Engineer: The target is a response regulator from an Anaerolineae bacterium, possibly just one domain of it: MSIKLLIIDDDPSITDMLGLVLPTKGFEVFSTNAGEDGLQATQTIDPDVVVLDLMMPGLDGWNLCKKIRSFSEVPILVLSAVIEARSMTRAMEQGANDYLTKPVPLDTLVTRIQHLARQ

The starting binder is a nanobody: QVQLVESGGGLVQAGGSLRLSCAASESISSFYAMGWFRQAPGPEREFVATIIISSGNTYYRNSVKGRFTISRDNAKNTVYLQMNNMKPEDTAVYYCAAVSDSSPDIYSRRLYWGQGTQVTVSS

Predicted structure:
């Protein structure tokens, strides 16, 4: 069975790259480029794991985590360039389950998603 | 610089077939994967199919499984998308894409795009 993965990142270059590569690692990949669309997609797709970025215009990733937690316990992996400990701690408090900073090795990303999907 | 050139787009009736080609300006054996995305008017660009160049393993969007086939010809540096039993919802601009950098860091990999080719399926 393939893991359903929802990627939420306002940068199309990131979602396009992951969308080309992650299917080769056994994932069924869906993506959106806005936090609001990502929130709606979390409900309609019912993914096994959500991967999201923090810095997005409109609904940012911290608030997106909080909103997802109002209706779902889906595992959330934050994948972000933000390295400040306070910002990372806030993401975990808002409901994220894991946090990876960019840049990240592909195999590390795959392993962390697979780990989250088993829980 | 790597260039990808799509061809084979056009108008087809529902139930018909088209074959898209994507010719690379250099050996495709240097790429990790090549694939196809499509963009209909209004919606975001969506993944269609990908092939790992070294192994030939293929992966598809669920809505095209059993109808579309991605393949490669290393000697011609070309990737193909055979589209059978086409439906009006397959209407889109189809883009070829390739990933050439095998760096462990996903951000160090390069993503190349073709110019796109229009596919229109009439009902």
């Amino acid at each position: 069975m393939s893991i359903k993965l929802l990627i939420i990142d306002d940068d199309p270059s990131i979602t396009d790259m992951l969308g080309l590569v992650l299917p080769t690692k056994g994932f069924e990949v869906f993506s959106t480029n806005a936090g609001e669309d990502g929130l709606q997609a979390t409900q309609t797709i019912d993914p096994d794991v959500v991967v999201l970025d923090l810095m997005m215009p409109g609904l940012d990733g911290w608030n997106l985590c909080k909103k997802i937690r109002s209706f779902s316990e889906v595992p959330i992996l934050v994948l972000s360039a933000v390295i400040e400990a306070r910002s990372m701690t806030r993401a975990m408090e808002q409901g994220a389950n894991d946090y990876l900073t960019k840049p990240v090795p592909l195999d590390t990303l795959v392993t962390r998603i697979q780990h989250l999907a088993r829980q | 610089q790597v260039q990808l050139v799509e061809s084979g787009g056009g108008l087809v009736q529902a139930g018909g077939s088209l074959r898209l080609s994507c010719a690379a300006s250099e050996s495709i054996s240097s790429f990790y994967a090549m694939g196809w995305f499509r963009q209909a008017p209004g919606p975001e660009r969506e993944f269609v199919a990908t092939i790992i160049i070294s192994s030939g393993n293929t992966y598809y969007r669920n809505s095209v499984k059993g109808r579309f086939t991605i393949s490669r010809d290393n000697a011609k540096n070309t990737v193909y998308l055979q589209m059978n039993n086409m439906k009006p919802e397959d209407t889109a601009v189809y883009y070829c894409a390739a990933v050439s950098d095998s760096s462990p860091d996903i951000y160090s990999r390069r993503l190349y795009w073709g110019q796109g080719t229009q596919v229109t399926v009439s009902s």

How does it sit?

Analyst: Numbering runs sequentially along each chain, with no antibody scheme. The nanobody's F37, F47, I52, Y59 and V99 cover a helical stretch of the target from M17 to T24, while its L111 and W113 meet target D16. CDR3 also follows the target's K102 to L106 segment, making backbone hydrogen bonds through binder P104 and I106. Every structure and binding outcome here is computed, not measured.

Engineer: Call the running best the template. Each replacement is in the binder, and each trial is compared with the template. What does R110Y in CDR3 do?

Analyst: It is predicted to strengthen binding and becomes the template. Tyrosine, like arginine, only grazes target M17. Elsewhere, binder F47 and T50 settle against target L20, while hydrogen bonds to target T24 and V104 disappear. Any benefit seems indirect.

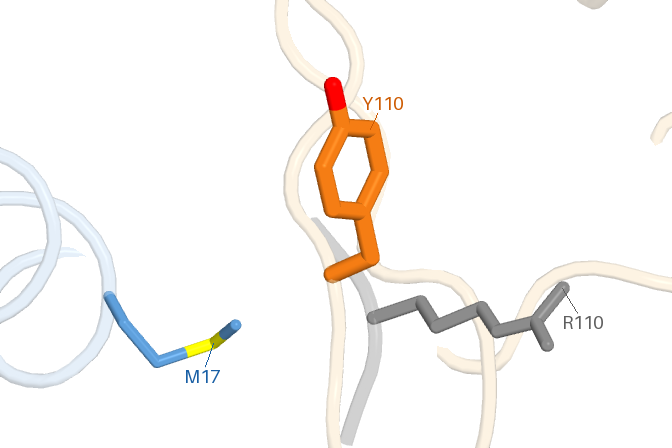
R110Y beside target M17, with the old side chain gray, the new one orange and target residues blue. Dashes in these pictures mark polar contacts in a single prediction; the text follows the consensus of the predictions, so the two can differ.

Engineer: And P104M, also in CDR3?

Analyst: That is a predicted loss. Methionine reaches target M17, but proline's backbone hydrogen bond with target L106 goes, and binder I106 leaves target L18 and V21. The loop apparently shifts out of its seat.

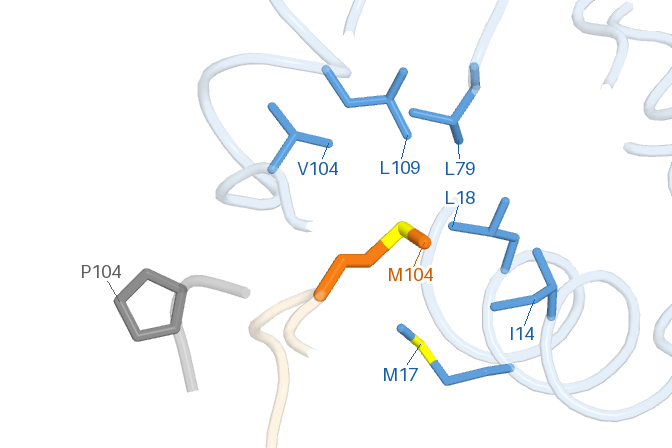
P104M near target M17, L18 and V104, with the old binder overlaid on the new pose.

Engineer: What about G35E+R109L+Y110I?

Analyst: It comes out far behind in the prediction, with no reliable binding arrangement. Binder G35 lies at the edge of target L20, where a charged side chain might fit poorly, and R109 rests on target M17. No replacement can be blamed individually.

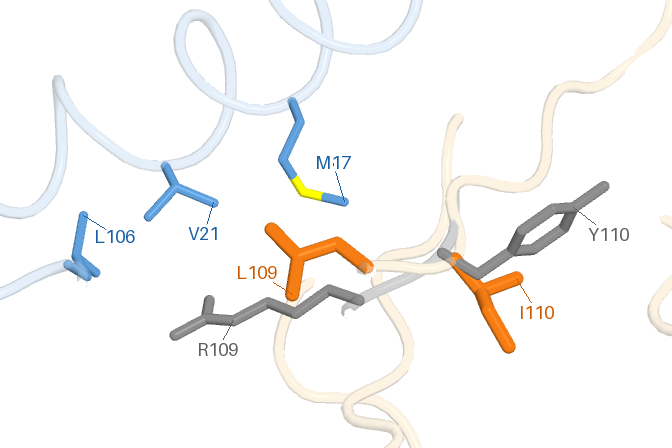
R109L and Y110I overlaid on the earlier pose, near target M17, V21 and L106.

Engineer: How does T50V+R109K+L111E fare?

Analyst: The predicted loss is large, and the binder's placement becomes uncertain. Valine lacks the hydroxyl with which T50 can bond to the backbone of target L20. Glutamate puts a negative charge where L111 meets target D16 and M17. Either could hurt, as could the lysine.

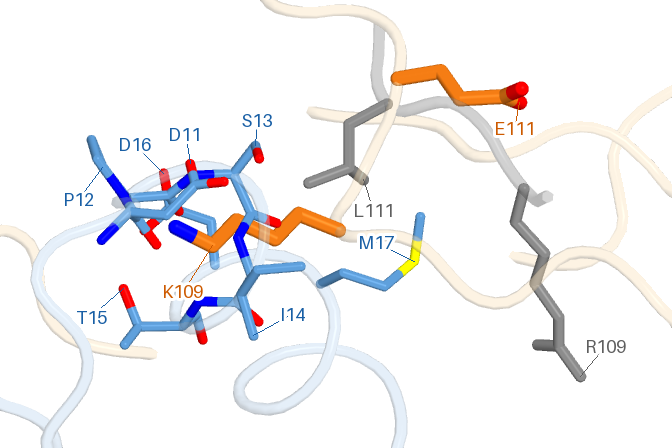
R109K and L111E overlaid on the earlier pose, near target D16 and M17.

Engineer: Take G35V+Y59K+P104N.

Analyst: This is predicted to weaken binding greatly, leaving no dependable pose. It removes the Y59 ring from target P23 and T24, adds bulk near target L20 and frees a proline-constrained backbone. Their effects can't be separated.

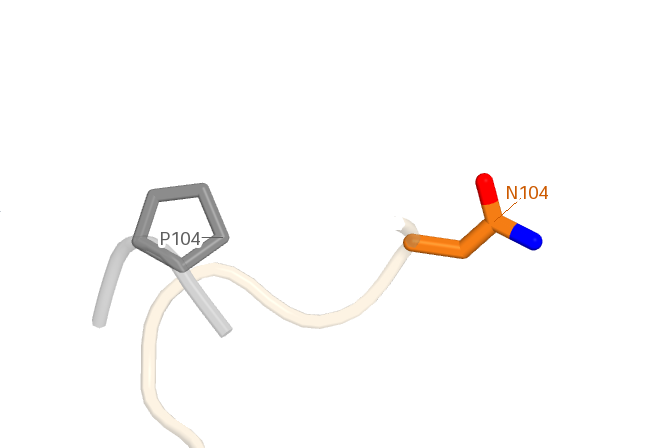
P104N overlaid on the earlier pose, with no target residue close enough to draw.

Engineer: What happens with Y107H in CDR3?

Analyst: It falls far behind in the prediction. Tyrosine lies against target I14, K102 and P103, whereas histidine merely brushes target I14 and M17. Binder F47 and T50 also lose target L20. The smaller, polar ring probably fills this site too poorly, despite new contacts elsewhere.

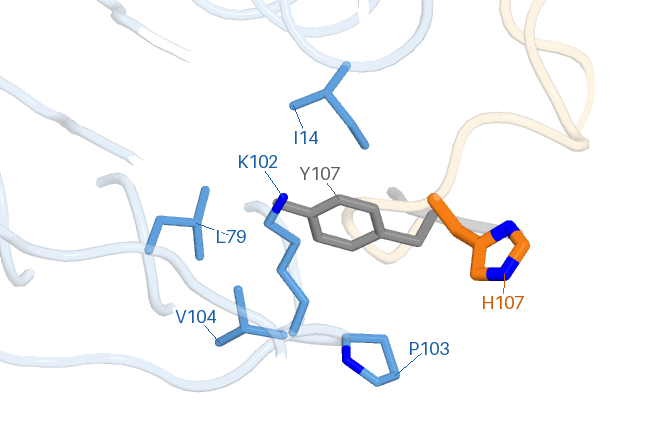
Y107H among target I14, K102 and P103.

Engineer: And Y32E+Y59I+D105S?

Analyst: A large predicted loss, with no trustworthy pose. In the template, Y32 and D105 only skim the target, while Y59 covers target P23 and T24. Losing that ring could matter, but this trial doesn't isolate it.

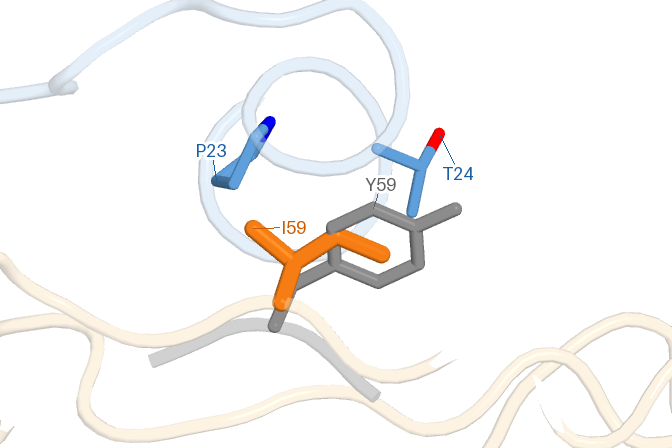
Y59I beside target P23 and T24.

Engineer: What does D105L do by itself?

Analyst: It is predicted to weaken binding sharply, and no convincing complex emerges. Aspartate only lightly touches target P103, V104 and P105, so its contacts don't explain the size of the effect. It may help shape CDR3.

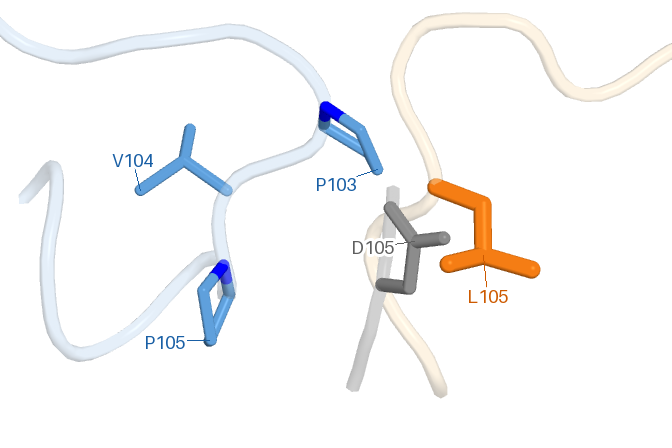
D105L beside target P103, V104 and P105.

Engineer: Next is Y59H+Y107W+R109M.

Analyst: That comes out behind in the prediction. Histidine keeps target P23 and T24 and bonds to the P23 backbone, tryptophan extends tyrosine's reach to target L79 and V104, and methionine keeps target M17. However, binder F47 and T50 lose target L20, and binder I106 trades target M17 for L106. Richer local contacts may come at the expense of the overall fit.

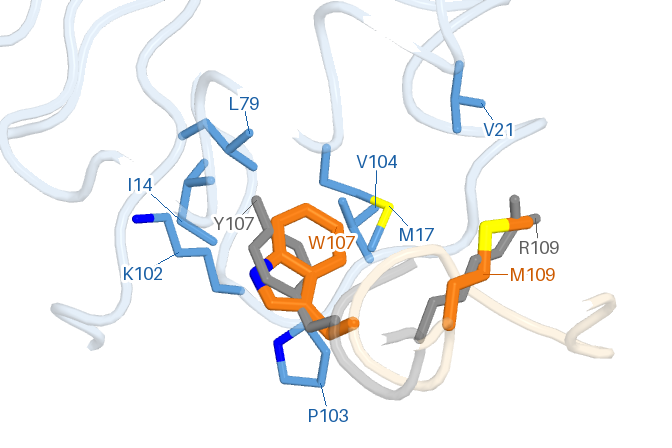
Y107W and R109M near target I14, M17, L79 and K102.

Engineer: How about G35L+Y59G+Y107P?

Analyst: The prediction shows a heavy loss and no settled pose. The aromatic rings facing target P23 and I14 both vanish, and leucine may crowd target L20. Any of these could contribute.

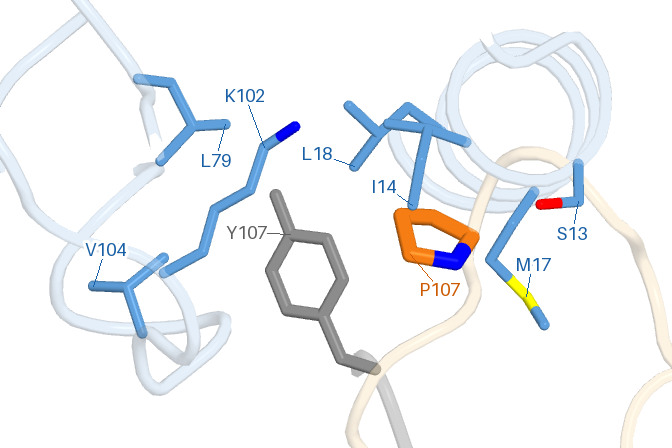
Y107P overlaid on the earlier pose, near target I14, K102 and V104.

Engineer: What of P104D?

Analyst: It is a large predicted loss. The backbone hydrogen bond with target L106 survives, but binder I106 moves from target M17 and V21 onto L106, and binder F47 loses target L20. In this template, giving up proline seems to disturb the neighboring packing.

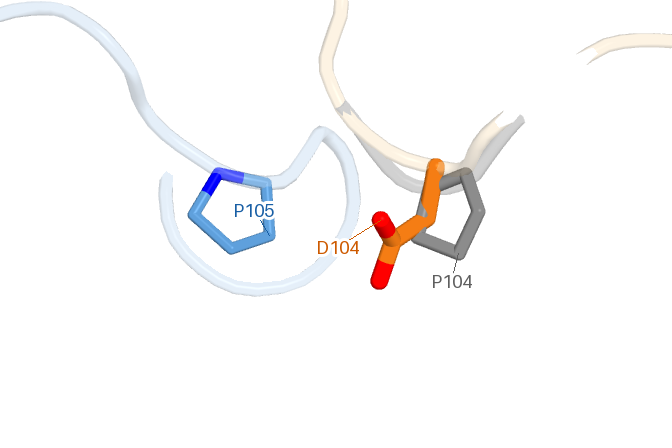
P104D beside target P105.

Engineer: And R109D?

Analyst: It lands far behind in the prediction, without a credible pose. Arginine's long side chain lies along target M17. Aspartate is probably too short to do that, and its negative charge may suit the surface around target D16 and M17 poorly.

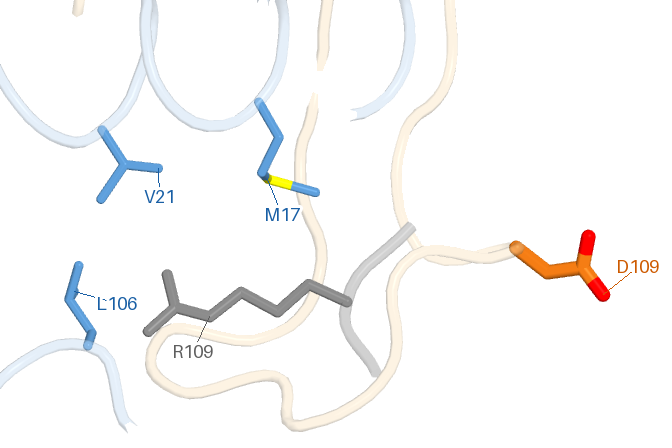
R109D overlaid on the earlier pose, near target M17, V21 and L106.

Engineer: Where does Y32D, in CDR1, come out?

Analyst: Behind in the prediction. Tyrosine's faint touch on target T24 goes, aspartate finds no lasting partner, and binder F37 picks up target G19. These small changes don't clearly account for the result.

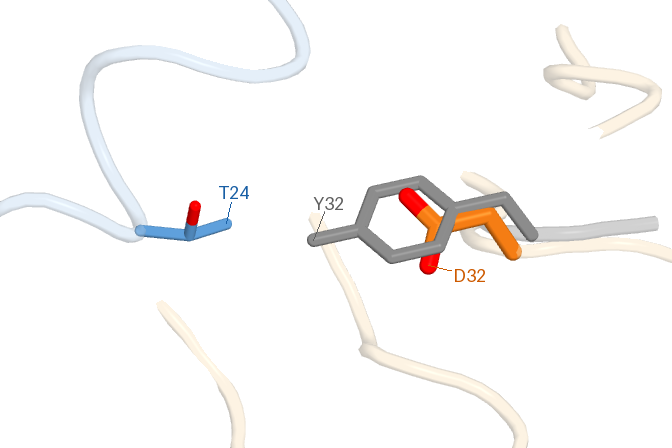
Y32D near target T24.

Engineer: What does A33V+S100T give?

Analyst: A predicted gain, so it becomes the template. Valine reaches target L20, which alanine doesn't, while position 100 stays off the target. Binder Y32 gains target V21 and F37 gains G19, although F47 and T50 give up some packing. The new hydrophobic contact is a plausible cause, but valine isn't tested alone.

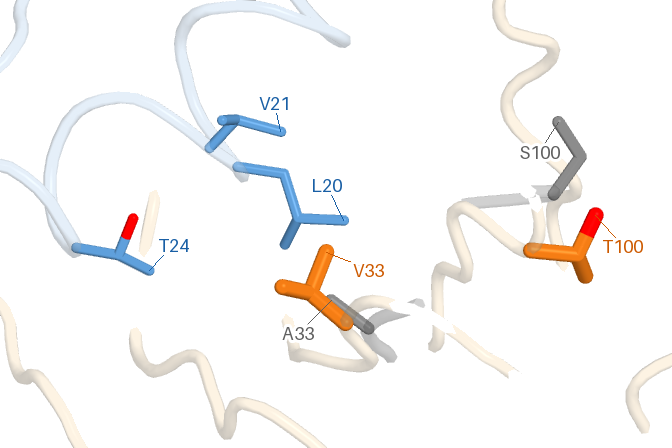
A33V and S100T, with target L20, V21 and T24.

Engineer: On that template, how does Y32E+I52V+P104D do?

Analyst: It comes out ahead in the prediction, and all three replacements carry forward. Glutamate only brushes target V21 and L106, valine keeps isoleucine's contact with target T24, and aspartate preserves the backbone bond with target L106. Binder F47, T50 and V99 all close onto target L20, which may explain the gain. P104D alone is a predicted loss on the earlier template, so its effect appears to depend on context.

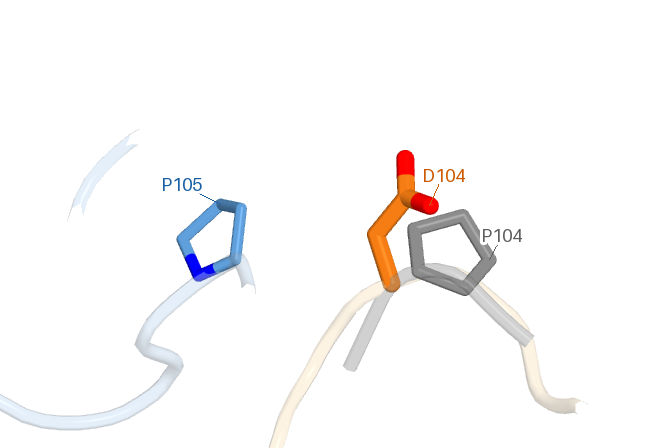
P104D beside target P105.

Engineer: And D105L in this setting?

Analyst: It is again predicted to weaken binding greatly. Aspartate here contacts target P103 and bonds to the V104 backbone. Leucine instead sits among target M17, L18, L106 and L109, while binder I106 loses target L18 and its backbone bond with target V104. Leucine seems to take its neighbor's hydrophobic site and pull the loop out of register.

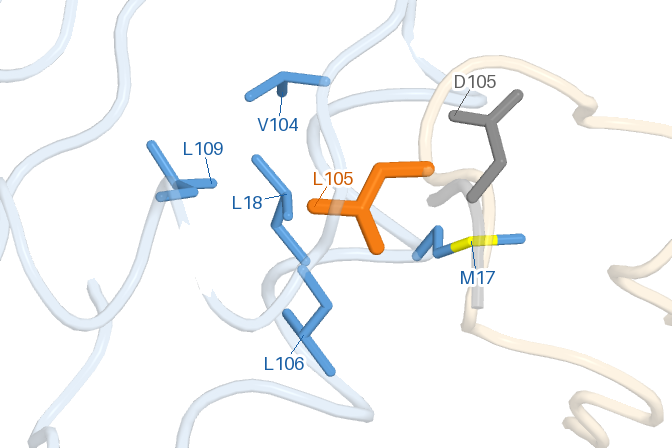
D105L among target M17, L18, L106 and L109, with the old binder overlaid on the new pose.

Engineer: What about Y110R, restoring the original residue?

Analyst: Predicted binding is essentially unchanged, so the template keeps tyrosine. Neither side chain holds a steady contact with the target, and tyrosine's earlier advantage isn't evident in this background.

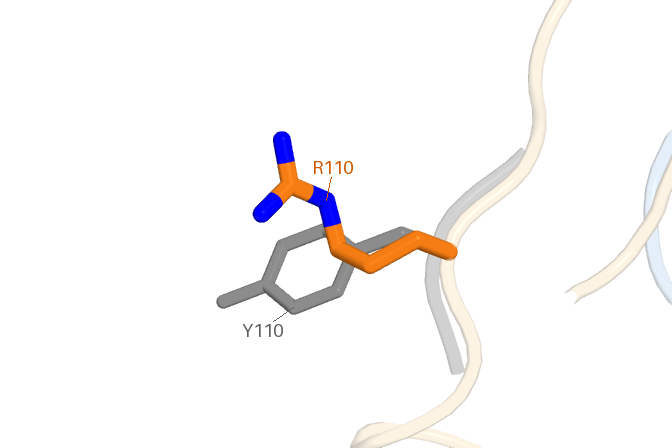
Y110R, with no target residue close enough to draw.

Engineer: And D104F+Y107M?

Analyst: That brings a large predicted loss. Phenylalanine keeps the backbone bond with target L106 and adds target P105. Methionine retains target I14 and K102 but trades V104 for P103. Meanwhile, binder D105 loses its bond to target V104, and binder I106 loses target L18. The loop's seating probably suffers, through either replacement or both.

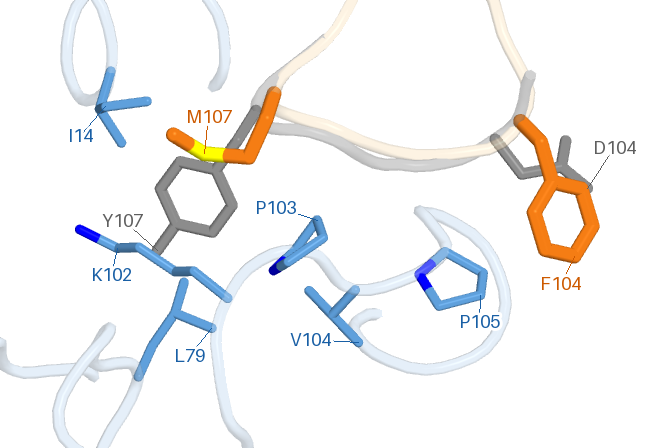
D104F and Y107M near target I14, K102, P103 and P105.

Engineer: Which design is best overall?

Analyst: The one carrying Y32E+A33V+I52V+S100T+P104D+R110Y, which has a confidently modelled interface and comes out far ahead of the start in the prediction: QVQLVESGGGLVQAGGSLRLSCAASESISSFEVMGWFRQAPGPEREFVATIVISSGNTYYRNSVKGRFTISRDNAKNTVYLQMNNMKPEDTAVYYCAAVTDSSDDIYSRYLYWGQGTQVTVSS

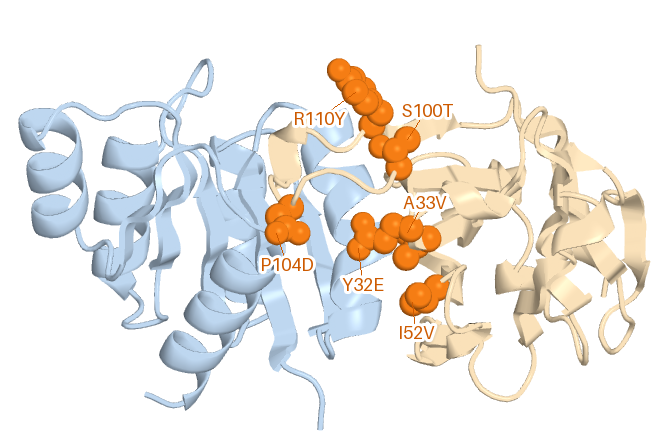
The final complex, with the target pale blue, the binder pale orange and side chains that differ from the start as orange spheres.

Engineer: So what does this target want from a binder?

Analyst: The predictions favor hydrophobic cover for its helix. Target L20 is surrounded by binder V33, F37, F47, V99 and T50, which also bonds to its backbone. Binder V52 and Y59 cover target T24 and its surroundings, while L111 and W113 lie against target D16.

In CDR3, they favor backbone pairing from binder positions 104 and 106 to target L106 and V104. That goes with a short, polar aspartate at binder 105 and a hydrophobic isoleucine at 106, nestled against target L18 and L109. Tyrosine is favored at binder 107, against target I14 and K102, and a long arginine at 109, along target M17.

They argue against leucine at binder 105, histidine at 107 and aspartate at 109. Enlarging binder G35 or replacing Y59 appears only in combinations predicted to lose, so those cautions are less certain. Binder position 104 depends on its surroundings. Above all, the predictions disfavor extra contacts that come at the cost of CDR3's alignment with the target.